Reading a nanobody interface on a Streptomyces DUF2254 protein

The surface this nanobody covers is a patch of helices and neighbouring loops on its target, a DUF2254 family protein from Streptomyces. Charged side chains lie there among small and aromatic ones. All structures and outcomes that follow are computed predictions, judged at the interface, and none is measured.

The target sequence is: MPADTSGFLTHVDEAALLNTAIETDSVVLIDRHPGSSLIAGTPLGAAWPRSGEPFSPDTRTRLAEEVPEAVRTGTERTDLQDVAFGLRQLTDIAAKALSPGVNDPTTAVHALSHSSALLCEMVRRDLGPRLLRDDHQRVRVVLRRPGLSDLLGLAVDQPLRYGAGEPAVLARIAMLLREVAWCGAPGQHPPITAALARLRSVIDTGDLDATERRRLTGLTESVDEALAGRWAPGRGD

The starting binder is: QLQLVESGGGLVQAGGSMRLSCAASRNLSSWVMGWHRQAPGKQRELVAKIRRKSKTYADSVKGRFTISRDNTKNTVYLQMNSLKVEDTAVYYCAAYDIIESQAYWGQGTQVTVSS

Predicted structure:
Amino acid sequence: MPADTSGFLTHVDEAALLNTAIETDSVVLIDRHPGSSLIAGTPLGAAWPRSGEPFSPDTRTRLAEEVPEAVRTGTERTDLQDVAFGLRQLTDIAAKALSPGVNDPTTAVHALSHSSALLCEMVRRDLGPRLLRDDHQRVRVVLRRPGLSDLLGLAVDQPLRYGAGEPAVLARIAMLLREVAWCGAPGQHPPITAALARLRSVIDTGDLDATERRRLTGLTESVDEALAGRWAPGRGD
Amino acid sequence: QLQLVESGGGLVQAGGSMRLSCAASRNLSSWVMGWHRQAPGKQRELVAKIRRKSKTYADSVKGRFTISRDNTKNTVYLQMNSLKVEDTAVYYCAAYDIIESQAYWGQGTQVTVSS
């Protein structure tokens, strides 16, 4: 179903979407989240019948009219859009700093520090898909939203790829994962564990000397300690 | 330099209450603030931490201790109720700056719970 205006997605009328899905006996997926850029005529998402039988022409027309009307656009960013935009900007800074022509791991480490602060702000919020249910608890609308896995990927994937040979970058990524685990709730651990596994693989296969590898291994173990609730900051001055 | 000063410790009977305070020398409203404790012969352990509205407690103190923060006074509190002899320890205030990856610790305050 195409968007009927251009701009940033600012609001979804959840009650209207749920009513339309119930009345048409459908499941509606909005595959754009608040904070997405929308271009008029591009797909918003999909709908399908609950019964498996094809929609009537009248039902198709109704969905094609009512679903886009429930989706609003505007020039204002949402809180989630602000964080995702900030993470994208910080990831771009880190990737450029790590390019062969620049080779500035200090700037990449600084960008990762700010990405960690943004992630730690978001980790306790209600992230991921939002499900709207009818009176019988059946899912009728799925609003796709980025989860912690998506935000971690945005913050870490490029710095990990381009910084694989930079011990300072790998160390800061480990500390980012530790901070997110430490600030977050237990339900948020699987995405962190997955990112930690990727970091470990880079450490194990990277061209690092024995001292660098030992330090990084210790940092990754401290992420495990944070996931277990046993980590605390080291003694500072 | 950042200074953290704990106060409020002392001797209390089991079942009693006590409130610890940690005054910071500057505004730390965006930092992770916390209380840790170290009993004789044991390793330091987290008791409670707070960042913005998010609070976390060790299992051993849940329901008995409450962490809170007054940003206008740059002060973090630990309200300790239903105290047990096992709570006897030196209690340390900690502050962690995510941006600089740096921790700061107070000098500690003794809490002694008598039976």

Numbering runs sequentially along each chain, with no antibody scheme. Every substitution is in the binder, and each round builds on the best design so far.

Round 1 makes K55T and T56D in CDR2. K55 only grazes target R124, while T56 hydrogen bonds to it. With this pair, the predicted hold on the target tightens, and both are kept. T55 remains marginal, D56 forms a salt bridge with R124, and binder S101 gains a hydrogen bond to target E179. Charge pairing is the likely benefit, though neither substitution is tested alone.

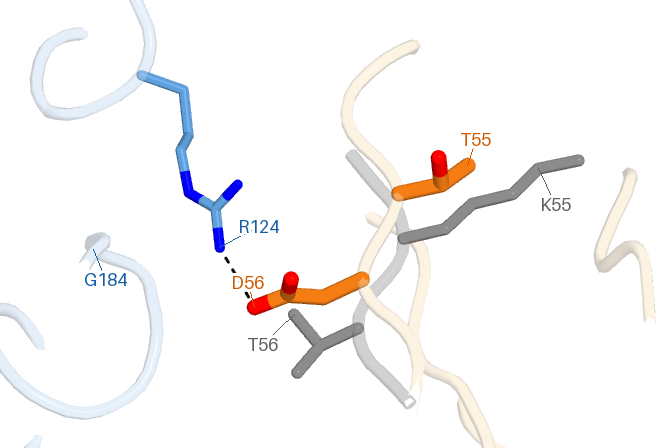
K55T and T56D near target R124 and G184, with old side chains gray, new ones orange and target residues blue. These views use one predicted model apiece and draw its polar contacts as dashes; the text follows the consensus of the predictions, so the two can differ.

Round 2 tries K49I and T55E in CDR2. K49 lies against target W182 and hydrogen bonds to its backbone, close to the like charge of target R124, which T55 brushes. Compared with the best design so far, this binder shows a large loss of predicted affinity and is dropped. It has no reliable modelled placement. Isoleucine cannot make lysine's hydrogen bond, which may outweigh any relief from repulsion.

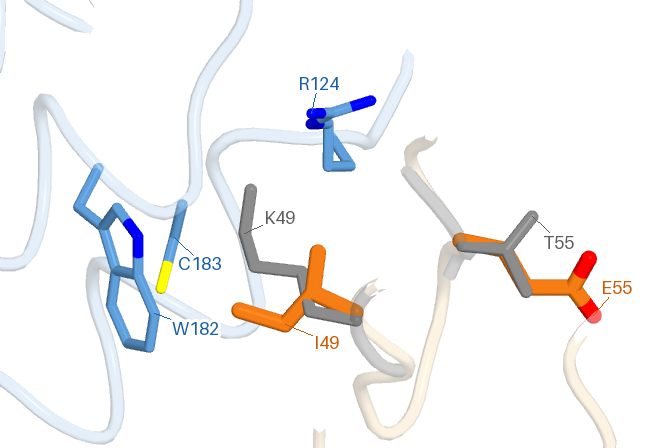
K49I and T55E laid onto the earlier pose, near target R124, W182 and C183.

Round 3 combines V32M in CDR1 with Y96W in CDR3. Both original residues touch target W182, and Y96 also rests against target P233 and E179, hydrogen bonding to the latter. Here the call is that predicted binding is far down, so neither is kept. The binder's position becomes uncertain, perhaps because two larger side chains crowd W182.

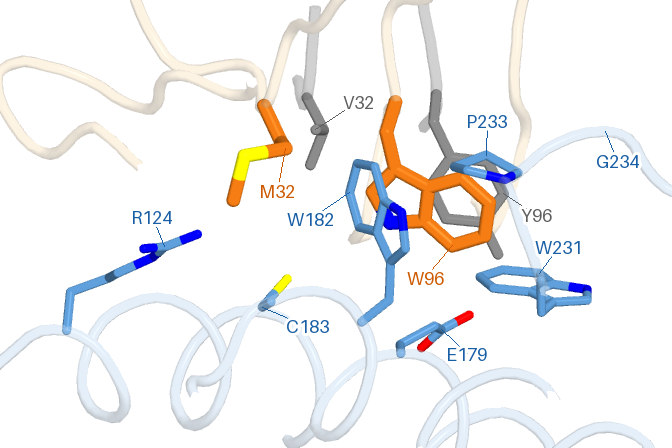
V32M and Y96W with target E179, W182 and P233.

Round 4 makes I98Y in CDR3. I98 nestles against S116, A117 and C120 on a target helix, and its backbone hydrogen bonds to target R172. With I98Y, the modelled hold loosens greatly, and isoleucine stays. No dependable complex emerges. These small target residues probably let the loop approach too closely to leave room for a tyrosine ring.

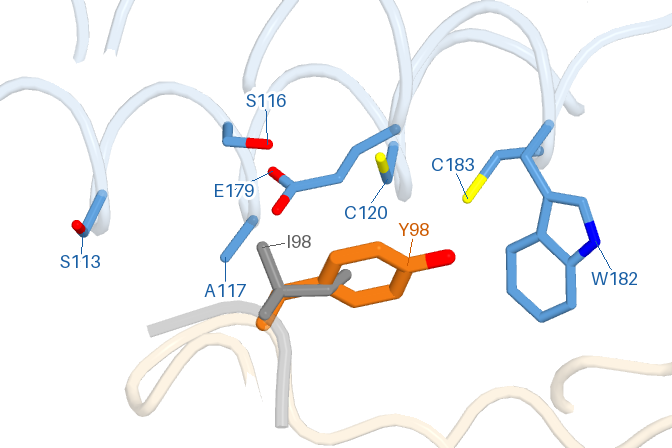
I98Y with target S116, A117 and C120.

Round 5 pairs K49R with D56N, changing the lysine that bonds to the backbone of target W182 and the aspartate that pairs with target R124. Against the best design so far, the variant shows a steep loss of computed affinity and is set aside. Its contacts cannot be assigned with confidence. Asparagine gives up the salt bridge, and arginine may fit poorly beside R124, so either could be responsible.

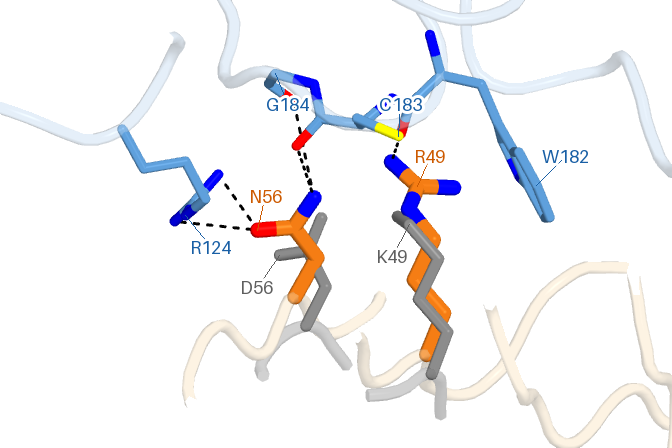
K49R and D56N with target R124 and W182.

Round 6 makes R51L in CDR2, where R51 forms a salt bridge with target E121. The call for R51L is that predicted binding is far up, and it is carried forward. L51 lies against target C120 and E121, and binder D56 now packs against target R124, although binder S101 loses its bond to target E179. This spot seems to reward nonpolar packing more than a salt bridge, whose charges are costly to strip of water.

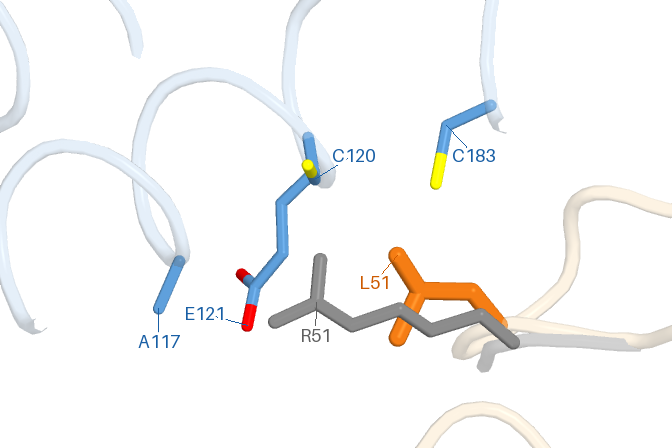
R51L with target C120, E121 and C183.

Round 7 tries V32L and Y96L. Both old side chains meet target W182, and Y96 also contacts target E179 and P233. With the two leucines, the expected hold loosens sharply, and they are discarded. The binder shifts, and neither leucine keeps a consistent contact. Binder K49 and L51 lose their packing, while binder S101 picks up target M175. Losing the tyrosine's ring and hydroxyl plausibly removes an anchor, though V32L may contribute.

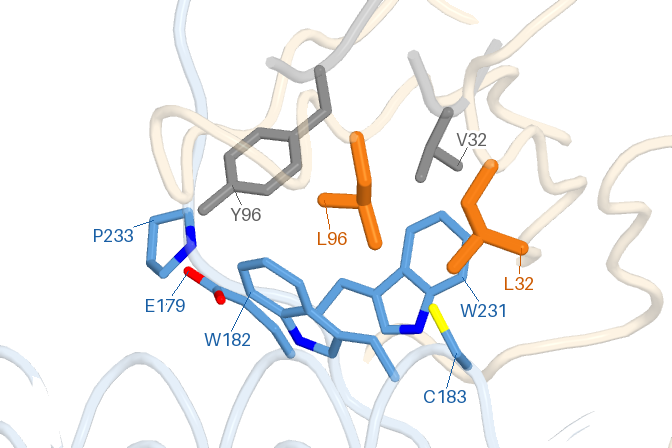
V32L and Y96L with target E179, W182 and P233.

Round 8 makes V32Y alone, replacing the valine beside target W182. Relative to the best design so far, this binder shows a large loss of predicted affinity, so valine remains. Y32 reaches target W182 and C183, but binder L51 loses target E121, and binder D56 loses both its packing and its salt bridge with target R124. The bulky ring probably gains its contact by displacing CDR2.

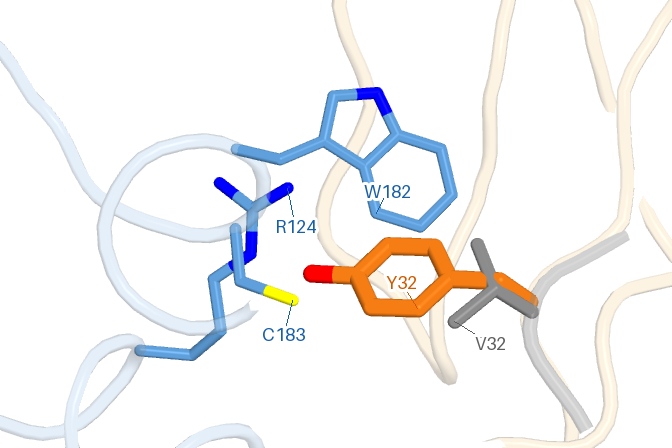
V32Y with target R124, W182 and C183.

Round 9 combines L28T in CDR1 with L51Y. L28 has no lasting target contact, while L51 touches target C120 and E121. The call is that computed binding is up, and both are kept. T28 also makes no lasting contact, and Y51 spans target C120 and C183. The binder shifts: its V32 moves from target W182 to W231, and its framework H36 packs against W231 and hydrogen bonds to that residue's backbone. Binder R52 and D56 stop packing against target E121 and R124, respectively. The ring's reach and the W231 contacts may explain the gain, but the two substitutions are not separated.

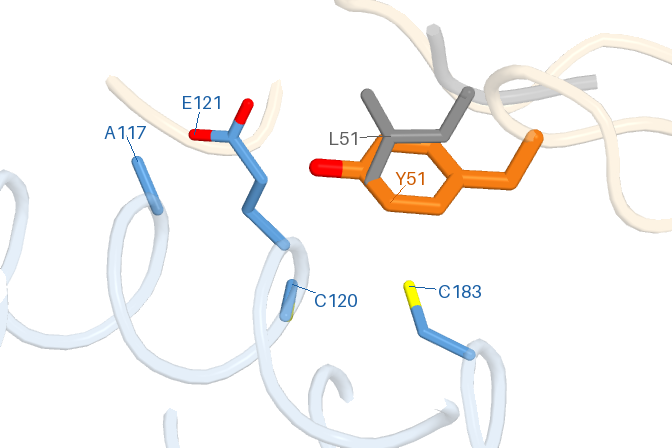
L51Y with target C120, E121 and C183.

Round 10 makes S54T in CDR2, where serine rests against target R124. With S54T, the predicted hold is essentially unchanged, and serine is retained. Threonine makes the same contact, so its extra methyl group appears to add little.

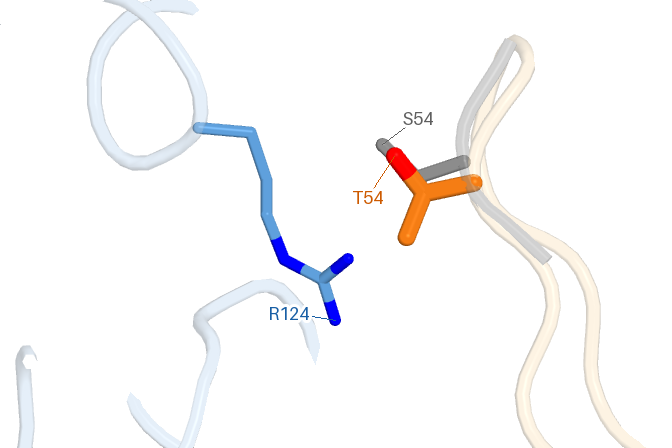
S54T with target R124.

Round 11 tries S54Q at that same contact with target R124. Compared with the best design so far, the binder shows about the same modelled affinity, and the substitution is not adopted. Q54 keeps the packing and adds a hydrogen bond to R124. That bond may only repay the cost of ordering a flexible side chain and displacing water.

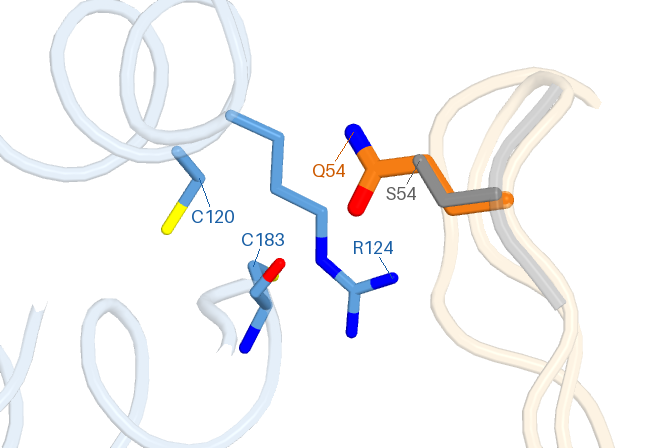
S54Q with target C120, R124 and C183.

Round 12 pairs V32N with A103T in CDR3. V32 now touches target W231, and A103 touches target P233 in the same loop. Here predicted binding is far down, and the pair is rejected. No trustworthy placement is found. Asparagine may be too polar for the tryptophan contact, or threonine too bulky beside the proline.

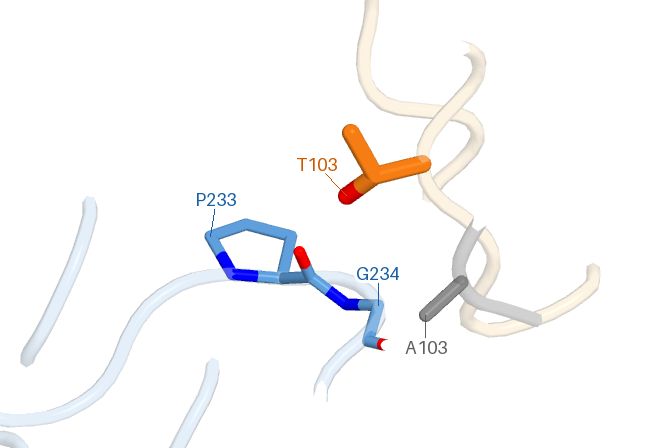
A103T with target P233 and G234.

Round 13 makes Y51F and S54G. Y51 covers target C120 and C183, and S54 meets target R124. With these substitutions, the computed hold is about the same, so the best design so far stands. F51 keeps both cysteines and adds target E121, while G54 scarcely reaches R124. Unless opposing effects cancel, neither hydroxyl seems important.

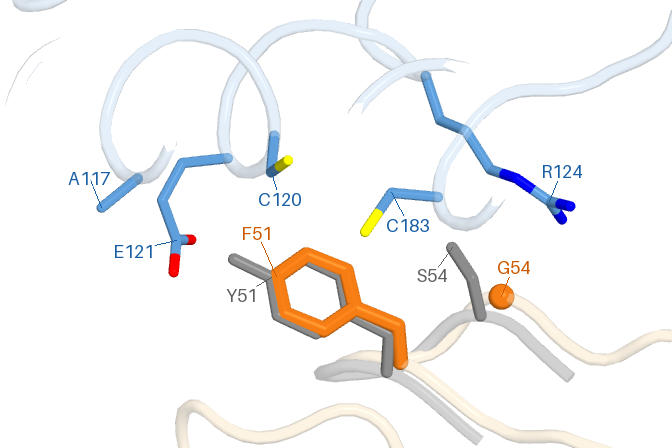
Y51F and S54G with target C120, E121, R124 and C183.

Round 14 combines K49E with A94V in CDR3. Both old residues lie against target W231, and K49 still bonds to the backbone of target W182. Against the best design so far, this binder shows a large loss of expected affinity and is dropped. Its bound position is unresolved. Glutamate cannot donate lysine's hydrogen bond, and valine may crowd W231, so either could account for the loss.

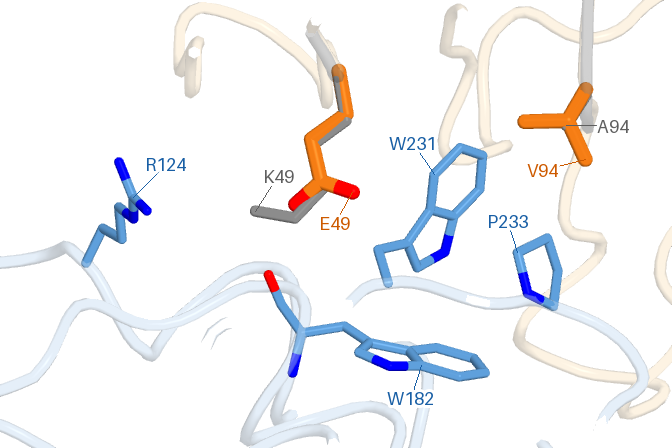
K49E and A94V laid onto the earlier pose, near target W182 and W231.

The best design overall comes from round 9. It carries L28T, R51Y, K55T and T56D relative to the start, is predicted to bind far better, and has a confidently modelled interface.

Its sequence is: QLQLVESGGGLVQAGGSMRLSCAASRNTSSWVMGWHRQAPGKQRELVAKIYRKSTDYADSVKGRFTISRDNTKNTVYLQMNSLKVEDTAVYYCAAYDIIESQAYWGQGTQVTVSS

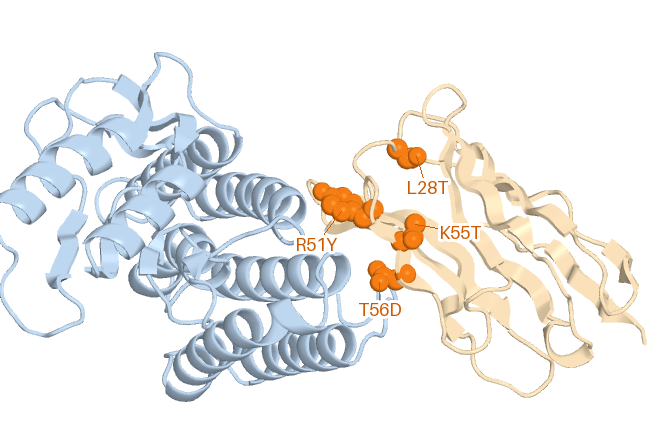
The whole final complex, with the target pale blue, the binder pale orange and side chains that differ from the start as orange spheres.

The predictions favor a hydrophobic or aromatic side chain at binder position 51, ideally a ring reaching target C120 and C183. They favor keeping CDR3 intact, with Y96 against target E179, W182 and P233, and aliphatic I98 against the helix bearing target A117. Around target W231 and P233, they prefer the binder's compact V32, A94 and A103, along with K49 to bond to the backbone of target W182, although much of this evidence comes from paired substitutions.

Near target R124, binder position 54 is tolerant, and T55 with D56 is favored as a pair, though the salt bridge is not among the final model's main contacts. The changes to avoid, on these predictions, are tyrosine at binder positions 32 or 98 and, less certainly, any replacement of V32, K49 or Y96, or added bulk at 94 and 103.